# Tuning an antibody against a Leptospira helix-turn-helix protein

The target was a DNA-binding helix-turn-helix protein from Leptospira, possibly just one domain of it. The binder was an antibody Fv, with a heavy chain (HC) and a light chain (LC).

Target sequence: MTHIHQVDISIPGESGKWKENMAIKKETIDRAIERRQHCLDTSESDRLLLIDYIREFVDSKRGNQRLLTNASGVPESRISNLIRGTGRPPGIESIVALAKIIQNLHKE

Starting design: VH: QVQLQESGPGLVKPSETLSLTCTVSGSSLSDNAIHWVRQPPGKGLEGLGVISVIGDGSYNSALMSRVTISKDNSKSQVSLKMSSLTAADTAVYYCARYGLNGGIDVWGQGTTVTVSS VL: DIQMTQSPSSLSASLGDRVTISCSASQGIDKYLNWYQQKPDGTVKLLIYYASTLQSGVPSRFSGSGSGTDYTLTISSLQPEDIATYYCQQNNGEIITFGGGTKLEIK

The predicted pose of the binder on its target:
């Protein structure tokens, strides 16, 4: 980096307005980073919890895996691989979708 | 109220690729599986395949080399593509929502596709 | 894919008759079978799911039964609005498949 990080607004023009705009942009970036970092930090624990929730549903009653397959369109073999931890697991968004289907099936 | 609406060309040529779109309103594509079903003139209903809530496609074995189903969650759209069309592919094409009760509880109105030179 | 054989392919009956339609699967489908009504205008409606459970809003004259490979739709007293084509559909396999349909007409 060839520039010195001076707080001085050596750039001509509206120094107060320029500083305010830069602070707003930095705060927006910082909040976005913070939200994404929190998601990264909780992602594995949430994944394991939701997989356990799916496994518990499938194992609790005969036919529940078929119900989940039909409601979600996800093949039985893929659900089996997910709950056994084999094959390539779907991302967290996909696991959330399956868990939400299970929640809705309980309401029915 | 959940509604499904098919759109696409009504007339296509043999050997070309059919592209249809199903627009889903009143629910998210992550809530239910979406099927494509067709009906040739004077014939019965034929399931073409399904797109899952997680975006996986599964297809009728007789057609799987020619059919792809995909979705765009942000547009609430499900697409059907079918290559190498012949006159036998002339049909009404429906998109259909698979309900939590275990049956197809919402059907689109259907769109007629004619494959002709 | 699981093949569904539906019989008869067409049927003519009088108002008030008891009508039965049969559906047979190429392998056991464990009651994962649905029935649909398609009106002459092309509109399709779910009647029965899981072999015997009536969909909300469907008249009680419709009923379903069966297990294993063999299933039946019954209309206990045929009404004029029941003119339609009826389809069975299995959801035990990876891909749903339909029976060939039964076209029902009033004599």
């Amino acid at each position: 980096m060839t520039h010195i990080h001076q707080v001085d607004i050596s750039i001509p023009g509206e120094s107060g307005k320029w500083k305010e705009n830069m602070a707003i942009k930095k705060e927006t970036i910082d909040r976005a980073i913070e939200r994404r970092q929190h998601c990264l930090d909780t992602s594995e624990s949430d994944r394991l919890l939701l997989i356990d929730y799916i496994r518990e549903f499938v194992d609790s009653k005969r036919g529940n895996q078929r119900l989940l397959t039909n409601a979600s369109g996800v093949p039985e073999s893929r659900i089996s691989n997910l709950i056994r931890g084999t094959g390539r697991p779907p991302g967290i968004e996909s696991i959330v979708a399956l868990a939400k289907i299970i929640q809705n099936l309980h309401k029915e | 109220q959940v509604q499904l609406q098919e759109s696409g060309p009504g007339l296509v040529k043999p050997s070309e690729t059919l592209s249809l779109t199903c627009t889903v309103s009143g629910s998210s594509l992550s809530d239910n599986a979406i099927h494509w079903v067709r009906q040739p003139p004077g014939k019965g209903l034929e399931g073409l395949g399904v797109i899952s809530v997680i975006g996986d496609g599964s297809y009728n074995s007789a057609l799987m080399s020619r059919v792809t189903i995909s979705k765009d969650n942000s547009k609430s759209q499900v697409s059907l593509k079918m290559s190498s069309l012949t006159a036998a592919d002339t049909a009404v094409y429906y998109c259909a929502r698979y309900g939590l009760n275990g049956g197809i509880d919402v059907w689109g109105q259907g769109t007629t596709v004619t494959v002709s030179s | 894919d699981i093949q569904m054989t539906q019989s008869p392919s067409s049927l003519s009956a009088s108002l008030g008759d008891r009508v039965t339609i049969s559906c047979s699967a190429s392998q056991g489908i464990d009651k994962y079978l649905n029935w649909y009504q398609q009106k002459p205008d092309g509109t399709v409606k779910l009647l029965i799911y899981y072999a015997s459970t009536l969909q909300s809003g469907v008249p009680s004259r419709f009923s379903g039964s069966g297990s294993g490979t063999d299933y039946t739709l019954t209309i206990s007293s045929l009404q004029p609005e029941d003119i339609a084509t009826y389809y069975c559909q299995q959801n035990n396999g990876e891909i749903i498949t339909f029976g060939g349909g039964t076209k029902l007409e009033i004599k």

The site ran from a helix bearing R66, N70 and S72, through a loop at G73 and V74, to R78 and a further helix bearing S94, I101 and L105. Binder residues always carry HC or LC, and unlabelled residues are the target's. Numbering is sequential along each chain and follows no antibody scheme.

None of these binders was made or tested, so all structures and binding effects are predictions. Each variant was built on the running best, initially the starting design.

## HC A33N and HC V50I

HC A33 packed on S72 and shared a backbone hydrogen bond with A71, while HC V50 grazed G73. Modeling suggested that, upon these mutations, the binder lost much of its affinity. No reliable pose emerged. Both replacements were larger, so crowding near the target loop was one possibility.

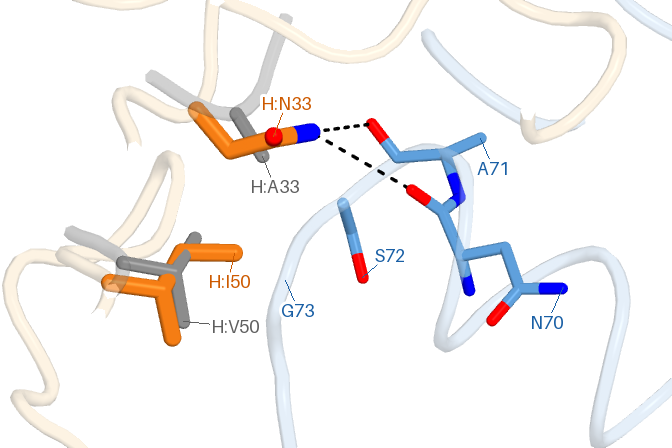
HC A33N and HC V50I near target N70 to G73, with old side chains gray, new ones orange and target residues blue. Each close-up shows one of several predicted models, with close polar atoms joined by dashes; the text goes by what most predictions agree on, which may be fewer bonds.

## HC Y98Q and LC N92Y

HC Y98 rested on N70, and the backbone of LC N92 hydrogen-bonded to R66. Our model estimated that the pair boosted binding, making this the running best.

HC Q98 hydrogen-bonded to the N70 backbone, and LC Y92 kept its bond while adding packing on R66. An amide suits an exposed backbone group, and a ring can lie along an arginine, so either could have helped. Elsewhere, HC S30 and HC D31 engaged K100 and HC I54 reached L98, although some contacts went, including the HC A33 bond.

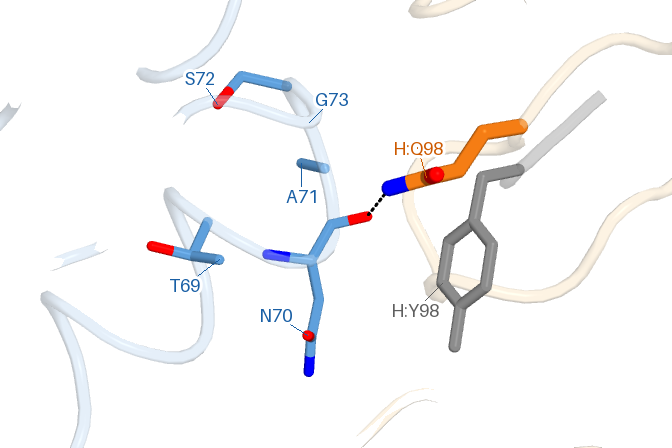
HC Y98Q beside target T69 to G73.

## HC I54Q and HC L100V

HC I54 lay against V74, S94 and L98, and HC L100 against I101 and N104. Set against the running best, this variant was predicted to bind far more weakly. The pose shifted, putting HC Q54 on I83 and HC V100 on R47 and L48. Making one hydrophobic anchor polar and shortening another probably loosened the original grip.

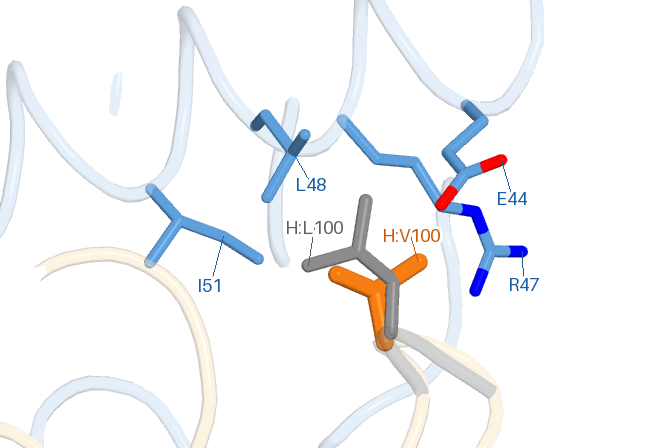
HC L100V near target E44, R47, L48 and I51, with the old binder laid onto the new pose.

## HC A33L and HC V53S

HC A33 now only brushed S72 and G73. HC V53 packed on S72 and I101, with a backbone-to-backbone hydrogen bond to S72. Here the mutations sharply lowered predicted binding, and no dependable pose remained. Serine may have given up nonpolar packing, or leucine may have been too bulky.

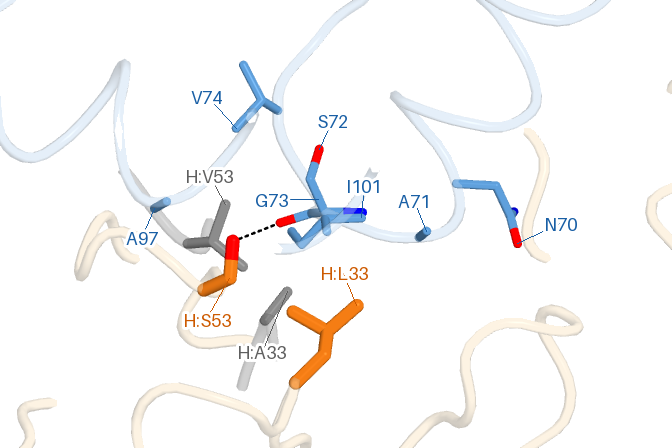
HC V53S and HC A33L near target N70 to V74, A97 and I101.

## HC A33V and HC Q98F

These mutations replaced the lightly touching HC A33 and the HC Q98 that bonded to N70. The variant's computed affinity was far below that of the running best, and it could not be placed confidently. Phenylalanine cannot donate glutamine's hydrogen bond, and branched valine might have crowded the loop.

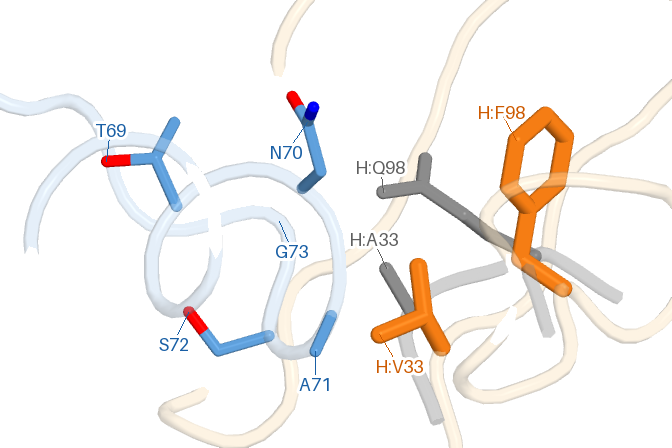
HC A33V and HC Q98F beside target T69 to G73.

## HC Q98F, LC Y92D and LC I95G

HC Q98 held the N70 backbone, LC Y92 held R66, and LC I95 had no steady target contact. Modeling suggested that the binder lost a great deal of affinity with these mutations.

HC F98 merely grazed N70, LC D92 hardly met R66 or N70, and LC G95 stayed out of contact. Aspartate might seem a natural partner for arginine, but no salt bridge formed. Losing both the amide and the tyrosine ring plausibly explained the drop.

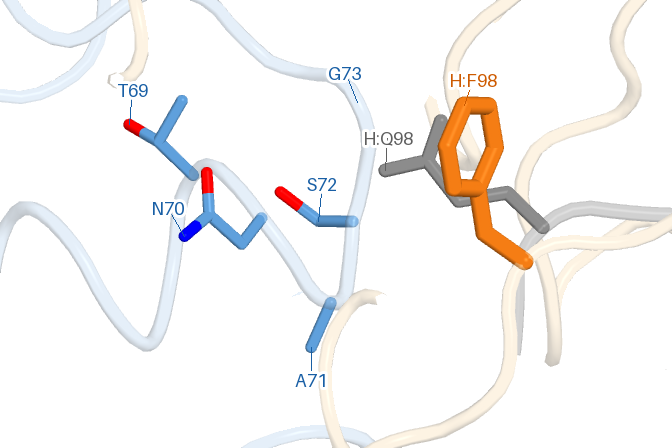
HC Q98F beside target T69 to G73.

## HC S30L and HC V53I

HC S30 hydrogen-bonded to K100, while HC V53 sat on S72 and I101. Our model estimated that these mutations strengthened binding, and both were carried forward.

HC L30 traded the hydrogen bond for packing on E93 and A97. HC I53 kept valine's contacts and extended to A97 and L98, while HC L100 picked up A71 and L105. Together, the larger side chains apparently covered the helix's nonpolar face more fully.

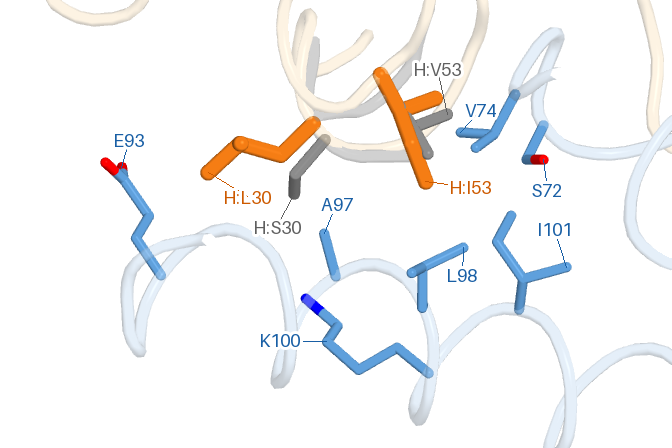
HC V53I and HC S30L among target S72, E93, A97, L98, K100 and I101.

## HC S52Q, HC L100S and LC Y92D

HC S52 lay on G73 and V74, HC L100 on A71, I101, N104 and L105, and LC Y92 on R66. So, this variant versus the running best: its predicted binding was much weaker, with no trustworthy pose. It had shed a leucine and a ring while adding bulk beside the loop, and any of these could have mattered.

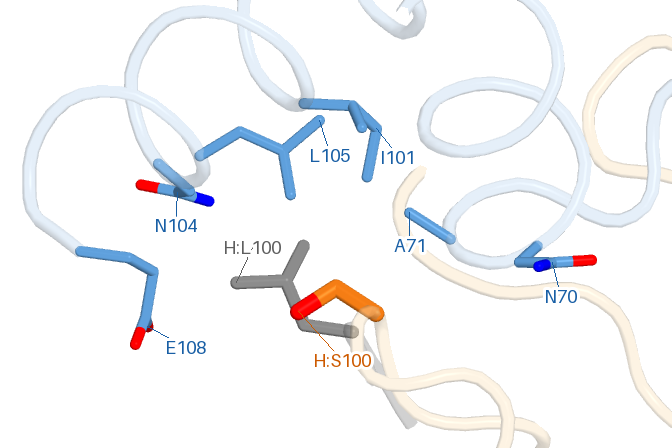
HC L100S near target A71, I101, N104 and L105, with the variant laid onto the earlier design's pose.

## HC I53R and HC G102K

HC I53 nestled among S72, A97, L98 and I101, and HC G102 skimmed N70. Here the mutations greatly reduced predicted binding. The antibody took a different pose, where HC R53 formed a salt bridge with D52 and bonded to the I83 and R84 backbones, while HC K102 found no steady partner. The original nonpolar patch probably could not accommodate a long, charged side chain.

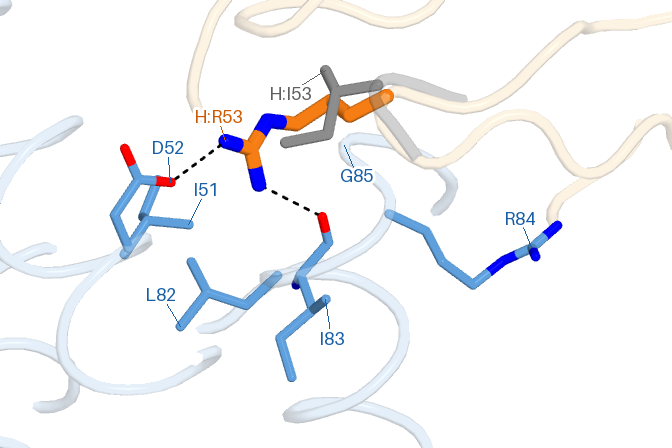
HC I53R near target D52 and L82 to G85, with the old binder laid onto the new pose.

## HC L100I and LC Y32L

HC L100 spanned A71, I101, N104 and L105, and LC Y32 covered R66 and N70. The variant's modeled affinity was lower than that of the running best. HC I100 retained only N104 and L105, and LC L32 only R66. Both were hydrophobic, so the likely problem was shape: isoleucine branches closer to the backbone, and leucine lacks a broad ring.

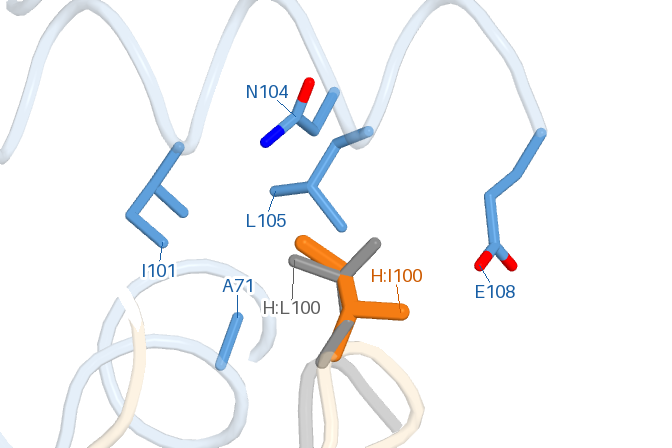
HC L100I near target A71, I101, N104, L105 and E108.

## HC S58T, LC Y32W and LC N91S

HC S58 grazed P75, LC Y32 packed on R66 and N70, and LC N91 only brushed those same residues. Modeling suggested that, upon these mutations, the binder gained affinity, so this became the running best.

LC W32 extended the packing to L67, and LC S91 hydrogen-bonded to N70 through both backbone and side chain. HC T58 still hardly touched P75, though HC D56 now packed there, and HC L100 left A71. The broader ring and small hydroxyl partner seemed the likeliest contributors, but neither was tested alone.

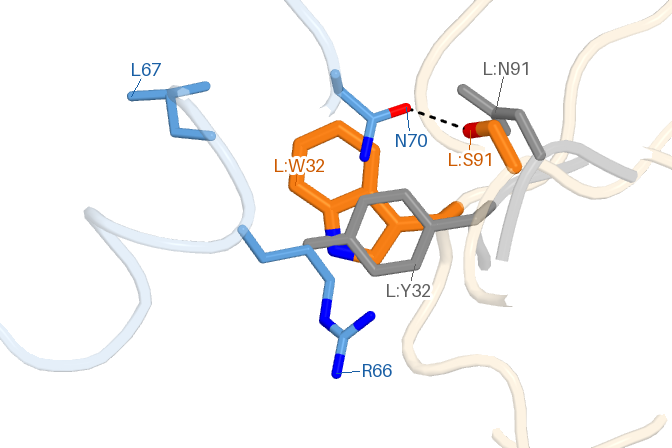
LC Y32W and LC N91S against target R66, L67 and N70.

## HC I53L, HC D56L and LC S91P

HC I53 occupied the nonpolar patch, HC D56 packed on P75 and formed a salt bridge with R78, and LC S91 bonded to N70. Our model estimated that these mutations severely diminished binding, and it found no convincing pose. Leucine could not preserve the salt bridge, and proline has no hydroxyl and constrains the backbone, so polar anchors in both chains were probably lost.

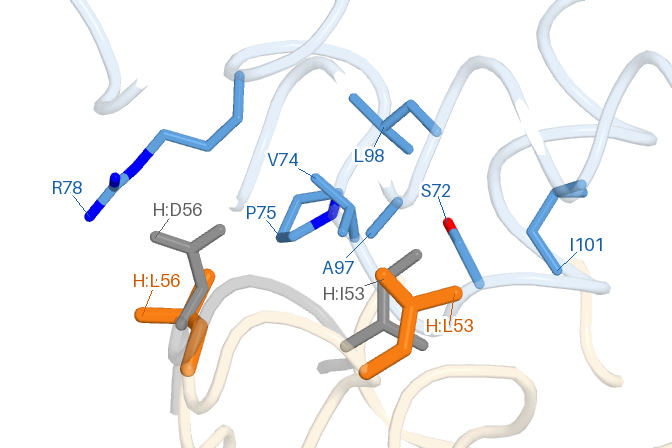
HC I53L and HC D56L near target S72, P75, R78, A97, L98 and I101.

## HC D56V and HC L100N

HC D56 paired with R78, and HC L100 packed on I101, N104 and L105. Compared with the running best, this variant was predicted to bind more weakly. HC V56 kept only P75, and HC N100 exchanged its packing for a hydrogen bond to the A71 backbone. That bond apparently could not repay the lost charge pair and hydrophobic contact.

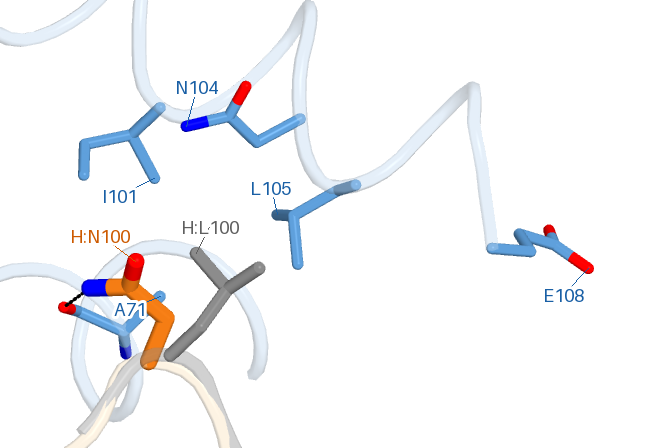
HC L100N near target A71, I101, N104, L105 and E108.

## HC I53G and LC W32F

HC I53 packed from S72 across to I101, and LC W32 covered R66, L67 and N70. Here the mutations lowered predicted binding steeply, leaving no credible pose. Glycine presumably emptied the patch and made its own loop more flexible, and the smaller ring may have added to the loss.

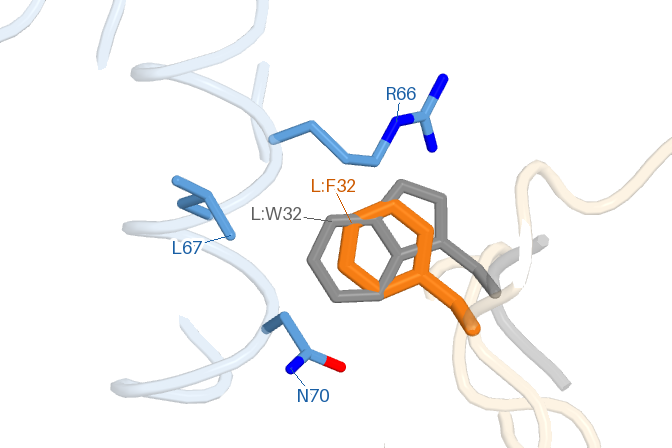
LC W32F against target R66, L67 and N70.

## HC A33L and LC Y92F

HC A33 lightly touched S72 and G73, while LC Y92 bonded to and packed on R66. Seemingly, the variant's affinity was far lower than that of the running best, as modeled.

LC F92 kept the tyrosine's contacts, and HC L33 packed on S72 and G73. However, HC I53 lost L98, and HC D56 lost its packing on P75 and R78. The leucine may have wedged the neighboring loop away, consistent with the poor predictions for every variant that enlarged HC A33.

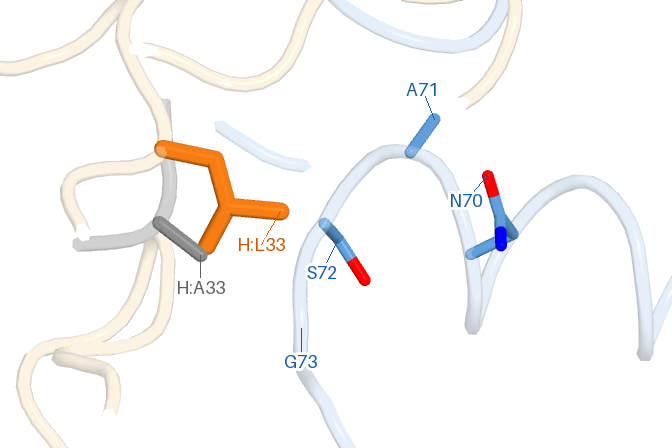
HC A33L beside target N70 to G73.

## HC I54S and HC Q98L

HC I54 packed on V74, R78, S94 and L98, and HC Q98 bonded to the N70 backbone. Modeling suggested that the binder lost much of its affinity upon these mutations. HC S54 kept only a hydrogen bond to S94, and HC L98 just skimmed N70 to G73. The pair likely put the wrong chemistry at each spot: polar where packing was needed, nonpolar where a donor was.

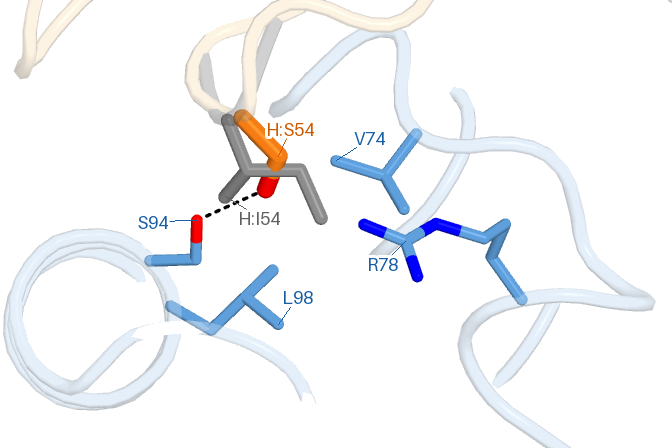
HC I54S among target V74, R78, S94 and L98.

## HC I53L and LC W32D

HC I53 contacted S72, A97, L98 and I101, and LC W32 lay over R66, L67 and N70. Our model estimated that these mutations greatly diminished binding.

HC L53 reproduced isoleucine's contacts. LC D32 formed a salt bridge with R66 and a hydrogen bond to N70, but the ring's packing vanished, as did the LC S91 bonds to N70. Exposed polar pairs compete with water, so they may have been poor substitutes for tryptophan.

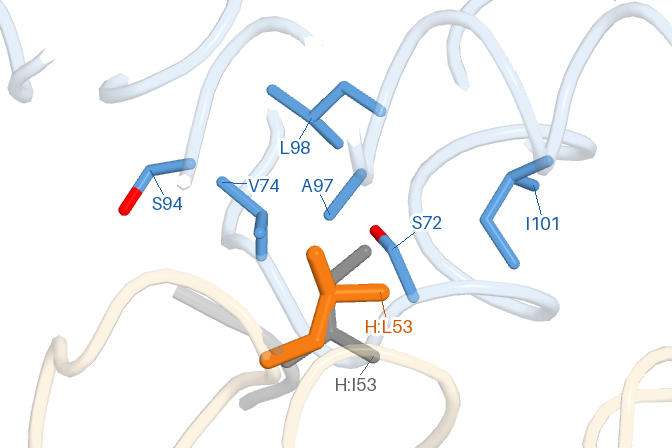
HC I53L among target S72, V74, S94, A97, L98 and I101.

## HC I54Y and HC L100F

HC I54 sat among V74, R78, S94 and L98, and HC L100 on I101, N104 and L105. So, this variant versus the running best: predicted binding was far weaker. HC Y54 added P90, but HC F100 lost L105, HC D56 lost packing, and LC S91 lost its backbone bond to N70. The rigid rings perhaps displaced neighboring contacts, though the contacts alone did not explain so large a drop.

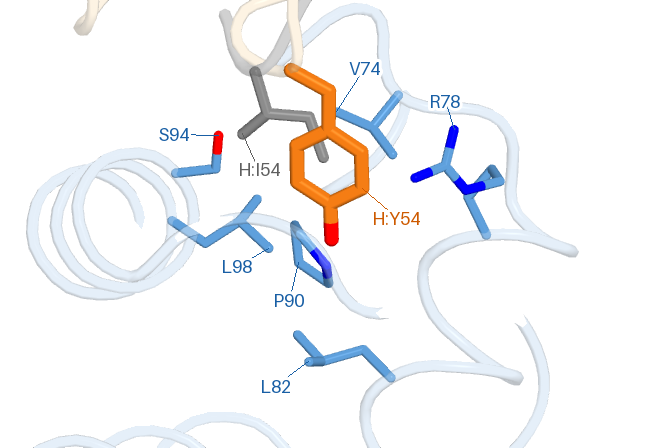
HC I54Y among target V74, R78, L82, P90, S94 and L98.

## The resulting design

The overall best carried HC S30L, HC V53I, HC S58T, HC Y98Q, LC Y32W, LC N91S and LC N92Y. It had a confidently modeled interface and was predicted to bind far better than the start.

Final design: VH: QVQLQESGPGLVKPSETLSLTCTVSGSSLLDNAIHWVRQPPGKGLEGLGVISIIGDGTYNSALMSRVTISKDNSKSQVSLKMSSLTAADTAVYYCARQGLNGGIDVWGQGTTVTVSS VL: DIQMTQSPSSLSASLGDRVTISCSASQGIDKWLNWYQQKPDGTVKLLIYYASTLQSGVPSRFSGSGSGTDYTLTISSLQPEDIATYYCQQSYGEIITFGGGTKLEIK

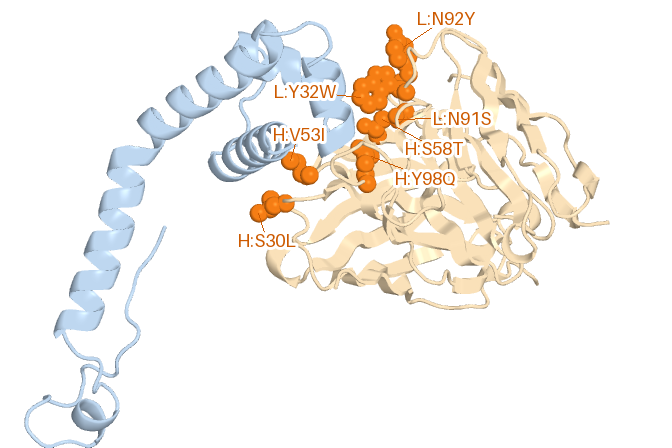
The whole final complex, with the target pale blue, the binder pale orange and side chains that differ from the start as orange spheres.

## What the target wants from a binder

Because mutations always came in groups, individual preferences remained inferences. The predictions favored well-fitted aliphatic side chains on the surface formed by V74, A97, L98, I101 and L105: HC L30, HC I53, HC I54 and HC L100. They favored aromatic rings against R66, namely LC W32 and LC Y92. Polar groups suited specific partners, with HC Q98 and LC S91 bonding to N70, HC D56 pairing with R78, and the HC I53 backbone meeting S72.

The predictions argued against enlarging HC A33, putting polar or charged residues at HC I53, HC I54 or HC L100, and adding rings at the latter two. They also disfavored a nonpolar replacement for HC Q98 or HC D56, and trading the rings beside R66 for aspartate, however attractive the charge pairing looked.